# Mutating a nanobody against a Prevotella DUF5675 protein

The starting design was a 115-residue nanobody set against a DUF5675 domain-containing protein from Prevotella. All structures and binding outcomes here are computer predictions, not measurements.

Target: MTKIILKRIAKKKDYTIGCLYVDSNFVCNTLEDTDRGLKDTDNVLYVKAHKIFGKTAIPVGTYKIELTYSPKFKRVLPLLTNVKGFSGIRIHQGNFPTDTDGCILVGMNTFKGGVFRSEEKLNKLMELLKDKKDIEIEIK

Starting nanobody: EVQLVESGGGLVQTGDSLRLSCAASGSLSSNYSMAWFRQAPGKQRELVARVKSDGSTTYADFAKVRFTISRDTAKQTVYLQMSSLRPEDTAVYYCAVEDSYKFYWGQGTQVTVSS

Structure prediction before any mutation:
Amino acid sequence: MTKIILKRIAKKKDYTIGCLYVDSNFVCNTLEDTDRGLKDTDNVLYVKAHKIFGKTAIPVGTYKIELTYSPKFKRVLPLLTNVKGFSGIRIHQGNFPTDTDGCILVGMNTFKGGVFRSEEKLNKLMELLKDKKDIEIEIK
Amino acid sequence: EVQLVESGGGLVQTGDSLRLSCAASGSLSSNYSMAWFRQAPGKQRELVARVKSDGSTTYADFAKVRFTISRDTAKQTVYLQMSSLRPEDTAVYYCAVEDSYKFYWGQGTQVTVSS
Repeated sequence: MTKIILKRIAKKKDYTIGCLYVDSNFVCNTLEDTDRGLKDTDNVLYVKAHKIFGKTAIPVGTYKIELTYSPKFKRVLPLLTNVKGFSGIRIHQGNFPTDTDGCILVGMNTFKGGVFRSEEKLNKLMELLKDKKDIEIEIK
Repeated sequence: EVQLVESGGGLVQTGDSLRLSCAASGSLSSNYSMAWFRQAPGKQRELVARVKSDGSTTYADFAKVRFTISRDTAKQTVYLQMSSLRPEDTAVYYCAVEDSYKFYWGQGTQVTVSS
């Protein structure tokens, strides 16, 4: 079991900054849309009623990750499964919250409201995951 | 390879307007975006405004009413029209190009707003 921890450390009006760890080792920062207090224990209708499309971070909780090919990004990327009220949630490259519709962006939070070095950090993450069969992410 | 040159900064009074410009040299993809960031002394650099290749724009809350970003794609140039300037707008303003999720930065131009 390879365990990813996403610790959300700053929750702002239009974005959320986190720290991402793989097996307790810090890897990078994350950038998500607004954290609206959703939990994976919430009813799916509640999640759908309280999200704003393209502007809502996924519920806190634990998700399995599958490494699957993304036609949009033309590469293999992590896909979070069974995310209530959301579909197609991946970890991928991007610098601003407007670069995603609820996905998790990776990079370094060296400026307010975004991340830099996104592709570099994504490649580092993928090297850590590429040969793993059981991958799980806990978002808290 | 990609180089950015900002211009238009200076010392102005509260309520004044300034127009910043930034030209990018070098080869960029068809999908690059341009942006203005600012950094006040002792503070983290922050996005002011961004314009994507399709013309769509994003503004920080402090900029939504008073600032306008625009681009001239033929010249690889971005502009920031700043109106109703306040002392808290005092900062070094940086031009940025994002191409394939990589950033290129200008050297910055100082904007100082006196009371």

Numbering is sequential along each chain, with no antibody scheme. The nanobody's framework covered aromatic residues in the target's loops: F37 lay against target F96 and F111, L47 against F96, and W105 against F116. Binder Q44, R45 and E46 gathered around target K112.

From CDR2, R50 touched target F96, hydrogen-bonded to T98 and formed a salt bridge with D99. In CDR3, E98 lay against target N95 and F96, close to the like charge of D99. Binder Y101 covered target Q93 and G94, while F103 met N95, F96 and F116.

Each step mutated the parent, meaning the best design so far.

## Step 1: Y101F

Y101F left predicted affinity about unchanged. Removing the hydroxyl preserved the ring that had covered target Q93 and G94, but the variant could not be placed reliably, so its contacts were uncertain. The parent stayed.

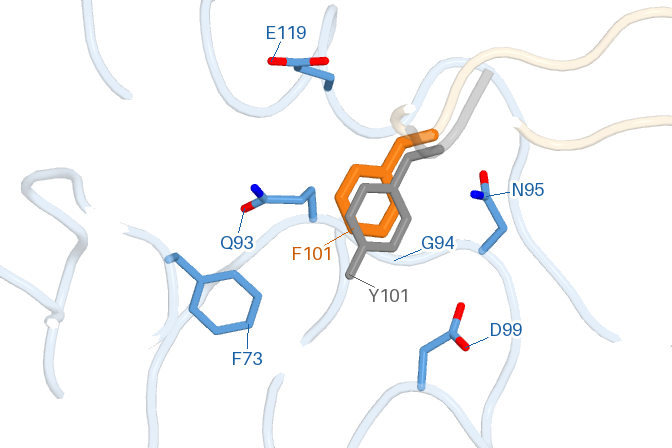
Y101F near target Q93 and G94, with the old side chain gray, the new one orange and target residues blue. Dashes in these pictures mark polar contacts in a single prediction; only those that persist from model to model count as bonds in the text.

## Step 2: Y101R

With Y101R, predicted affinity decreased, and the mutation was dropped. A flexible cation replaced the ring over target Q93 and G94. The modelled pose was too uncertain to show why.

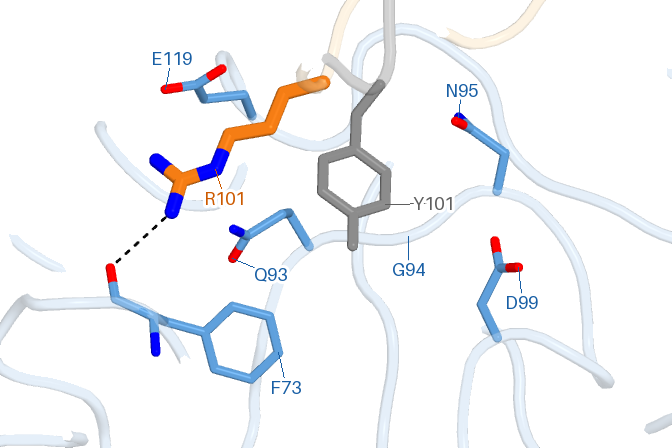
Y101R beside target F73, Q93, G94 and D99.

## Step 3: S100D and F103M

S100D and F103M together had a neutral predicted effect and were not kept. Binder S100 had grazed target E119; aspartate found no stable partner. Methionine retained phenylalanine's contacts with target N95, F96 and F116, suggesting that a ring was dispensable there. Binder L47 lost touch with target F96.

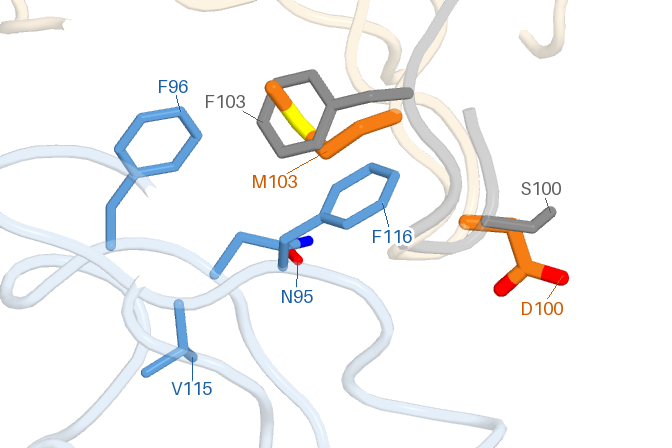
F103M and S100D, with target N95, F96 and F116.

## Step 4: E98R, Y101K and F103I

The combination of E98R, Y101K and F103I came out behind in the prediction and was discarded. Arginine could in principle complement target D99, but both CDR3 rings along the target's Q93–F96 stretch were also removed. No dependable pose emerged to separate these effects.

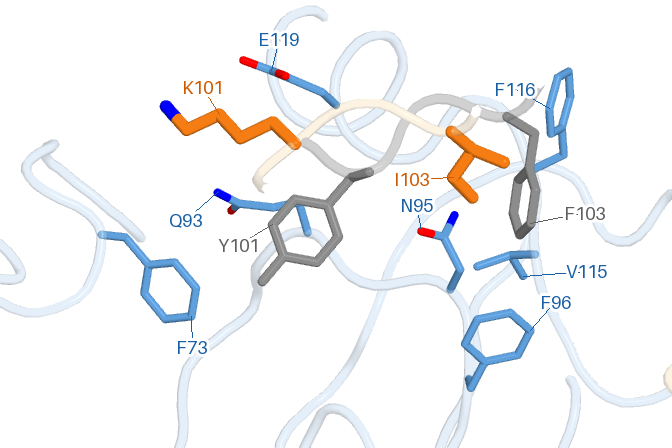
F103I and Y101K among target Q93, N95, F96 and F116.

## Step 5: Y101K

Y101K alone had a negative predicted effect, so the parent remained. Its placement was unresolved, but as with arginine, a positive charge seemed a poor substitute for the ring over target Q93 and G94.

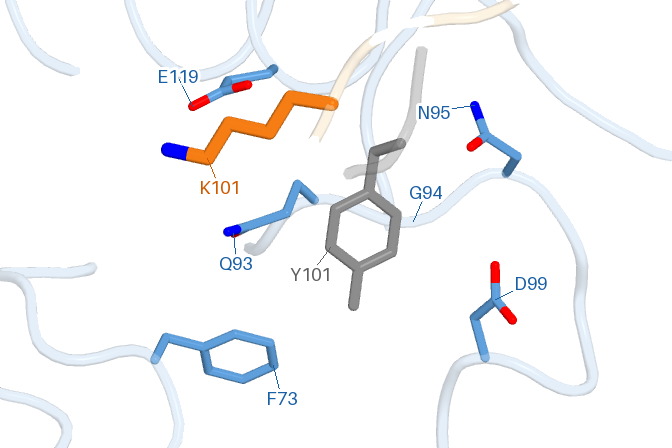
Y101K laid onto the parent's pose, near target Q93, G94 and D99.

## Step 6: Y101Q

Predicted affinity decreased with Y101Q, which was set aside without a trustworthy pose. Glutamine is neutral, so charge alone could not explain the losses here. Target Q93 and G94 may prefer a more hydrophobic covering.

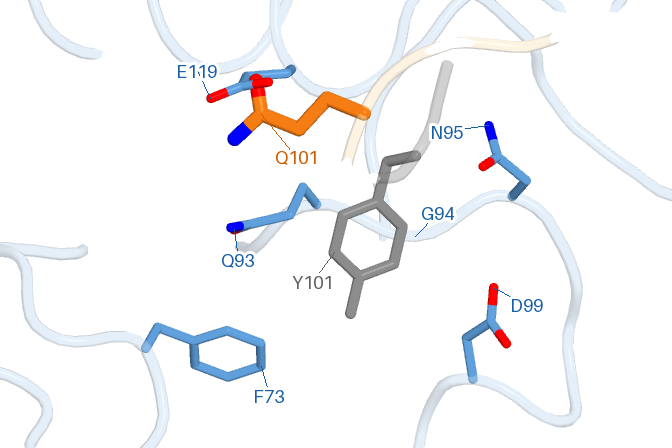
Y101Q laid onto the parent's pose, beside target F73, Q93 and G94.

## Step 7: F103L

F103L came out ahead in the prediction and became the parent. Leucine kept the contacts with target N95, F96 and F116 and added F111; its compact shape may fit better among those rings. Binder E98 gained a hydrogen bond to the backbone of target N95, and Y101 reached target F73 and D99. Binder L47 lost its contact with target F96.

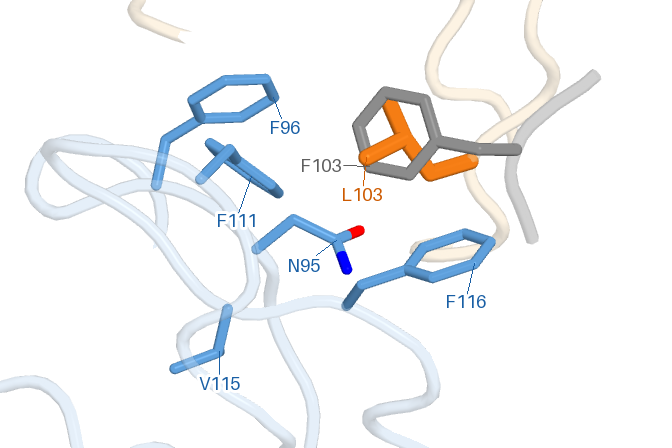
F103L amid target N95, F96, F111 and F116.

## Step 8: Y101L and K102N

Pairing Y101L with K102N increased predicted affinity, and both were carried forward. Leucine gave up target F73 but still covered Q93, G94 and D99, and its backbone now hydrogen-bonded to Q93. Where K102 had only brushed target N95, asparagine also bonded to Q93.

These bonds plausibly offset the loss of binder R50's salt bridge to target D99 and binder E98's bond to target N95. Neither mutation was tested alone, so the credit belongs to the pair.

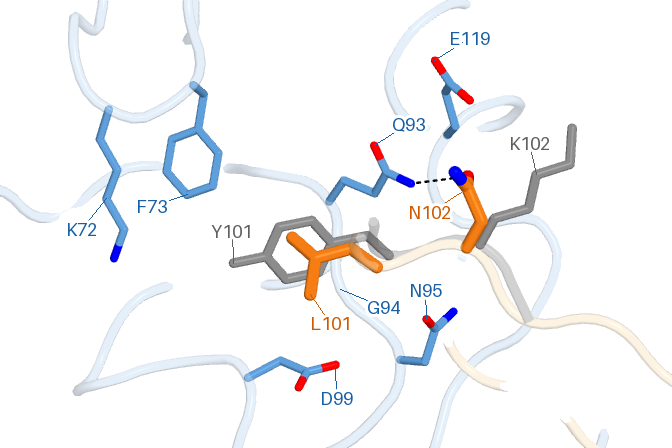
Y101L and K102N around target Q93, G94, N95 and D99.

## Step 9: L101R and L103K

L101R with L103K fell far behind in the prediction and was rejected. No reliable pose was found. Both leucines became cations, and burying lysine among target F96, F111 and F116 would probably be costly.

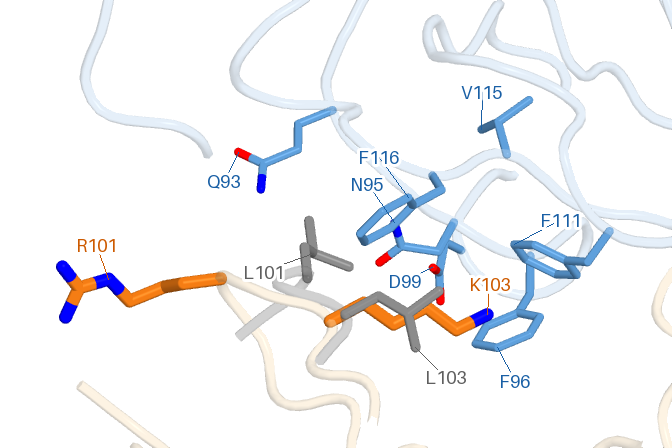
L103K and L101R laid onto the parent's pose, with target Q93, F96, F111 and F116.

## Step 10: K52P, D54S and E98Q

For K52P, D54S and E98Q, the predicted effect was positive, giving a new parent. The CDR2 positions 52 and 54 had no lasting target contact before or after. Glutamine at 98 stayed against target F96 and hydrogen-bonded to N95 and D99. Replacing likely charge repulsion with a hydrogen bond is an appealing explanation, although the CDR2 mutations may have contributed indirectly.

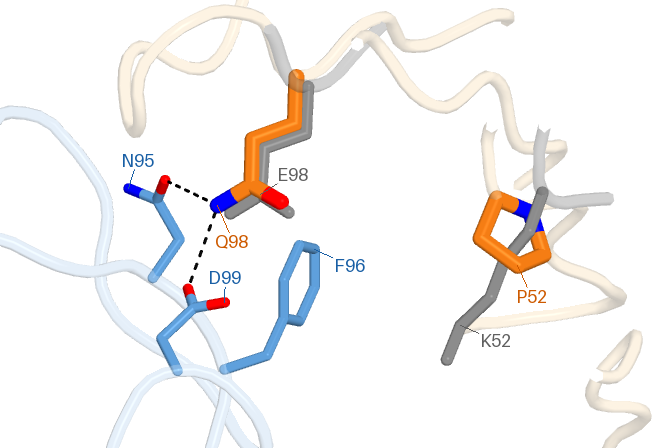
E98Q and K52P, with target N95, F96 and D99.

## Step 11: L101F and L103V

Predicted affinity decreased sharply with L101F and L103V, and neither was kept. Valine may be too short to span target F96, F111 and F116 as leucine did, but the uncertain pose and the added ring at 101 left the cause open.

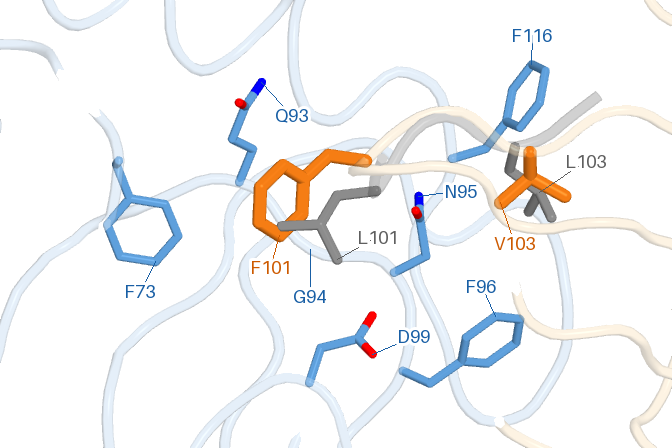
L101F and L103V near target F73, Q93, F96 and F116.

## Step 12: L101T, N102G and L103T

L101T, N102G and L103T had a strongly negative predicted effect and were discarded. The complex was not reliably modelled. Smaller, polar threonines replaced both leucines, and glycine removed the amide beside target Q93, so packing and hydrogen bonding may both have suffered.

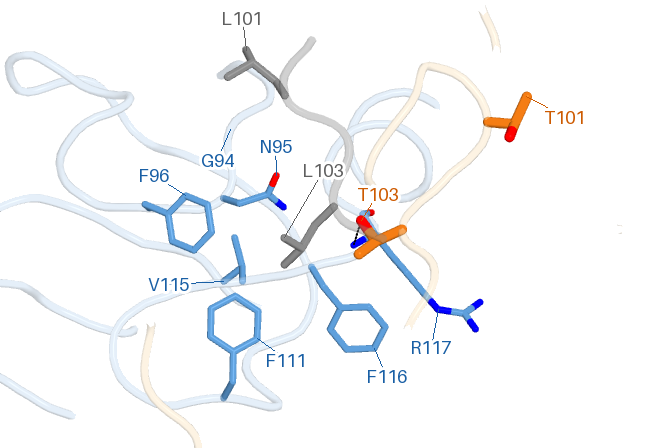
L103T and L101T by target G94, F96, F111 and F116.

## Step 13: S100L, L101Q and L103V

The variant carrying S100L, L101Q and L103V came out far behind in the prediction, leaving the parent in place. Binder S100 had only skimmed target Q93, so losing the closely packed leucines at 101 and 103 was the likelier cause. No firm pose was available to check this.

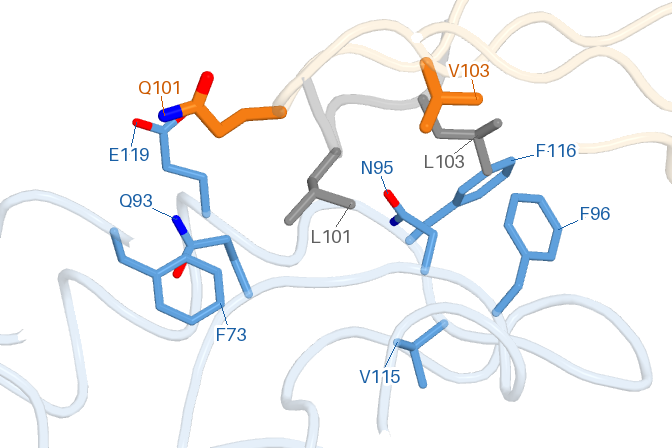
L101Q and L103V alongside target Q93, N95, F96 and F116.

## Step 14: R50Y and L103Y

R50Y plus L103Y greatly decreased predicted affinity and was dropped. Both original side chains had touched target F96. The bulky rings might have crowded it, though the placement was too doubtful to tell.

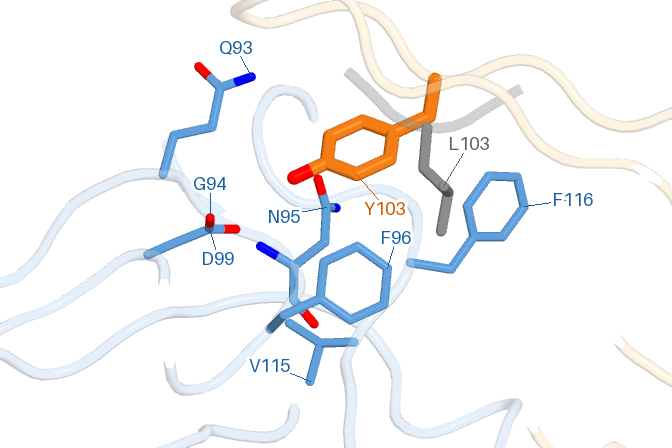
L103Y laid onto the parent's pose, near target N95, F96 and F116.

## Step 15: S100T and L101F

The predicted effect of S100T and L101F was negative, so the parent stood. Threonine made no persistent contact. Phenylalanine still covered target Q93, G94 and D99 and reached F73, while binder Q98 gained packing against target N95. However, the hydrogen bonds from binder 101 and 102 to target Q93 disappeared, suggesting that they mattered more than the extra packing.

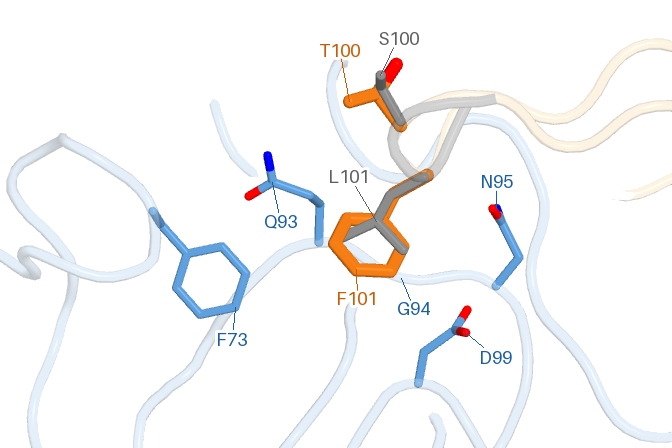
L101F and S100T, with target F73, Q93, G94 and D99.

## Step 16: N102T

N102T came out level in the prediction and was not adopted. Threonine lost asparagine's hydrogen bond to target Q93 and only lightly contacted Q93, N95 and E119. That bond alone therefore seemed dispensable.

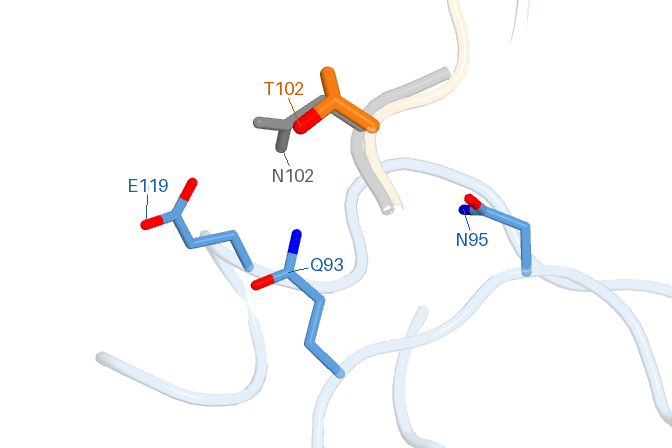
N102T near target Q93, N95 and E119.

## Step 17: L101P and N102R

With L101P and N102R, predicted affinity decreased steeply, and the parent was retained. Proline restricts the backbone and lacks its amide hydrogen, which could disrupt bonding to target Q93. Without a credible pose, arginine's role remained unknown.

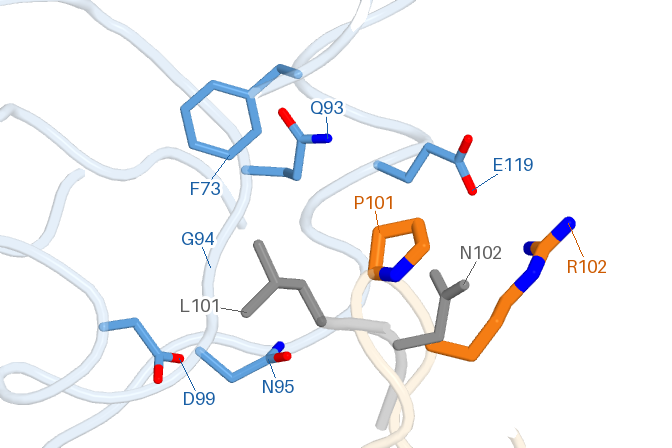
L101P and N102R beside target Q93, G94, D99 and E119.

## Step 18: R50K and L101I

R50K and L101I landed far behind in the prediction and were rejected. Both preserve chemical class, so shape may matter against target F96 and Q93: lysine lacks arginine's flat tip, and isoleucine branches nearer the backbone. The unresolved pose could not single out either.

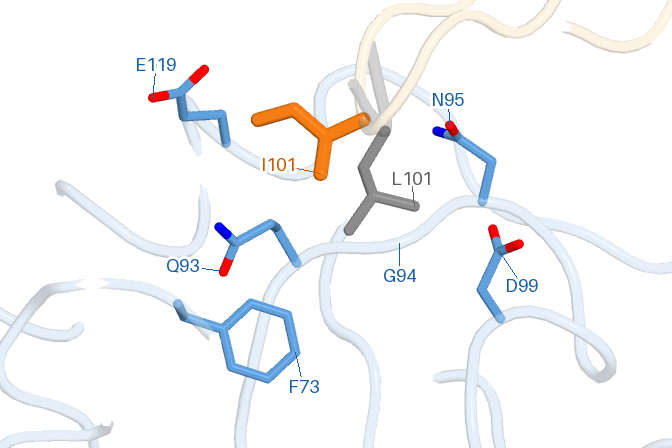
L101I next to target Q93, G94 and D99.

## What this target wants from a binder

The best design came from step 10 and carried K52P, D54S, E98Q, Y101L, K102N and F103L. It came out far ahead of the start in the prediction, with a confidently modelled interface.

Final nanobody: EVQLVESGGGLVQTGDSLRLSCAASGSLSSNYSMAWFRQAPGKQRELVARVPSSGSTTYADFAKVRFTISRDTAKQTVYLQMSSLRPEDTAVYYCAVQDSLNLYWGQGTQVTVSS

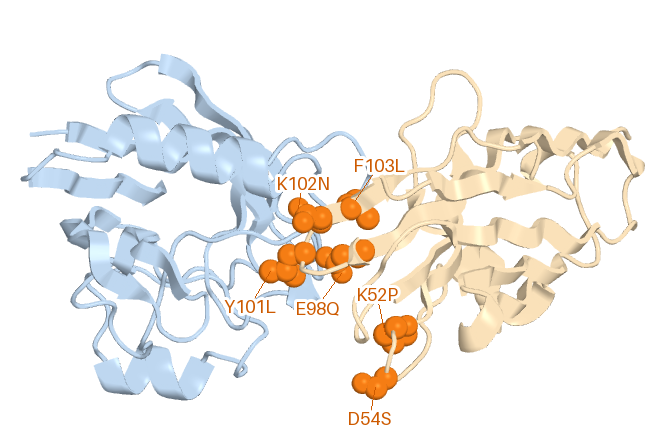
The final complex, with the target pale blue, the binder pale orange and side chains changed from the start as orange spheres.

The predictions favor hydrophobic cover for target F96, F111 and F116, supplied by leucine at binder 103 alongside F37 and W105. Binder R50 also rested against target F96, and 44–46 met target K112, though those framework positions were never varied.

Along the target's polar stretch, the favored designs had neutral glutamine at binder 98, bonding to target N95 and D99, and leucine at 101, covering target Q93 and G94 with a backbone bond to Q93. At binder 102, asparagine and threonine fared alike.

The predictions argue against arginine, lysine or glutamine at 101, and probably against an acid near target D99. Variants that replaced L103 or R50 also fared poorly, though always with other mutations present.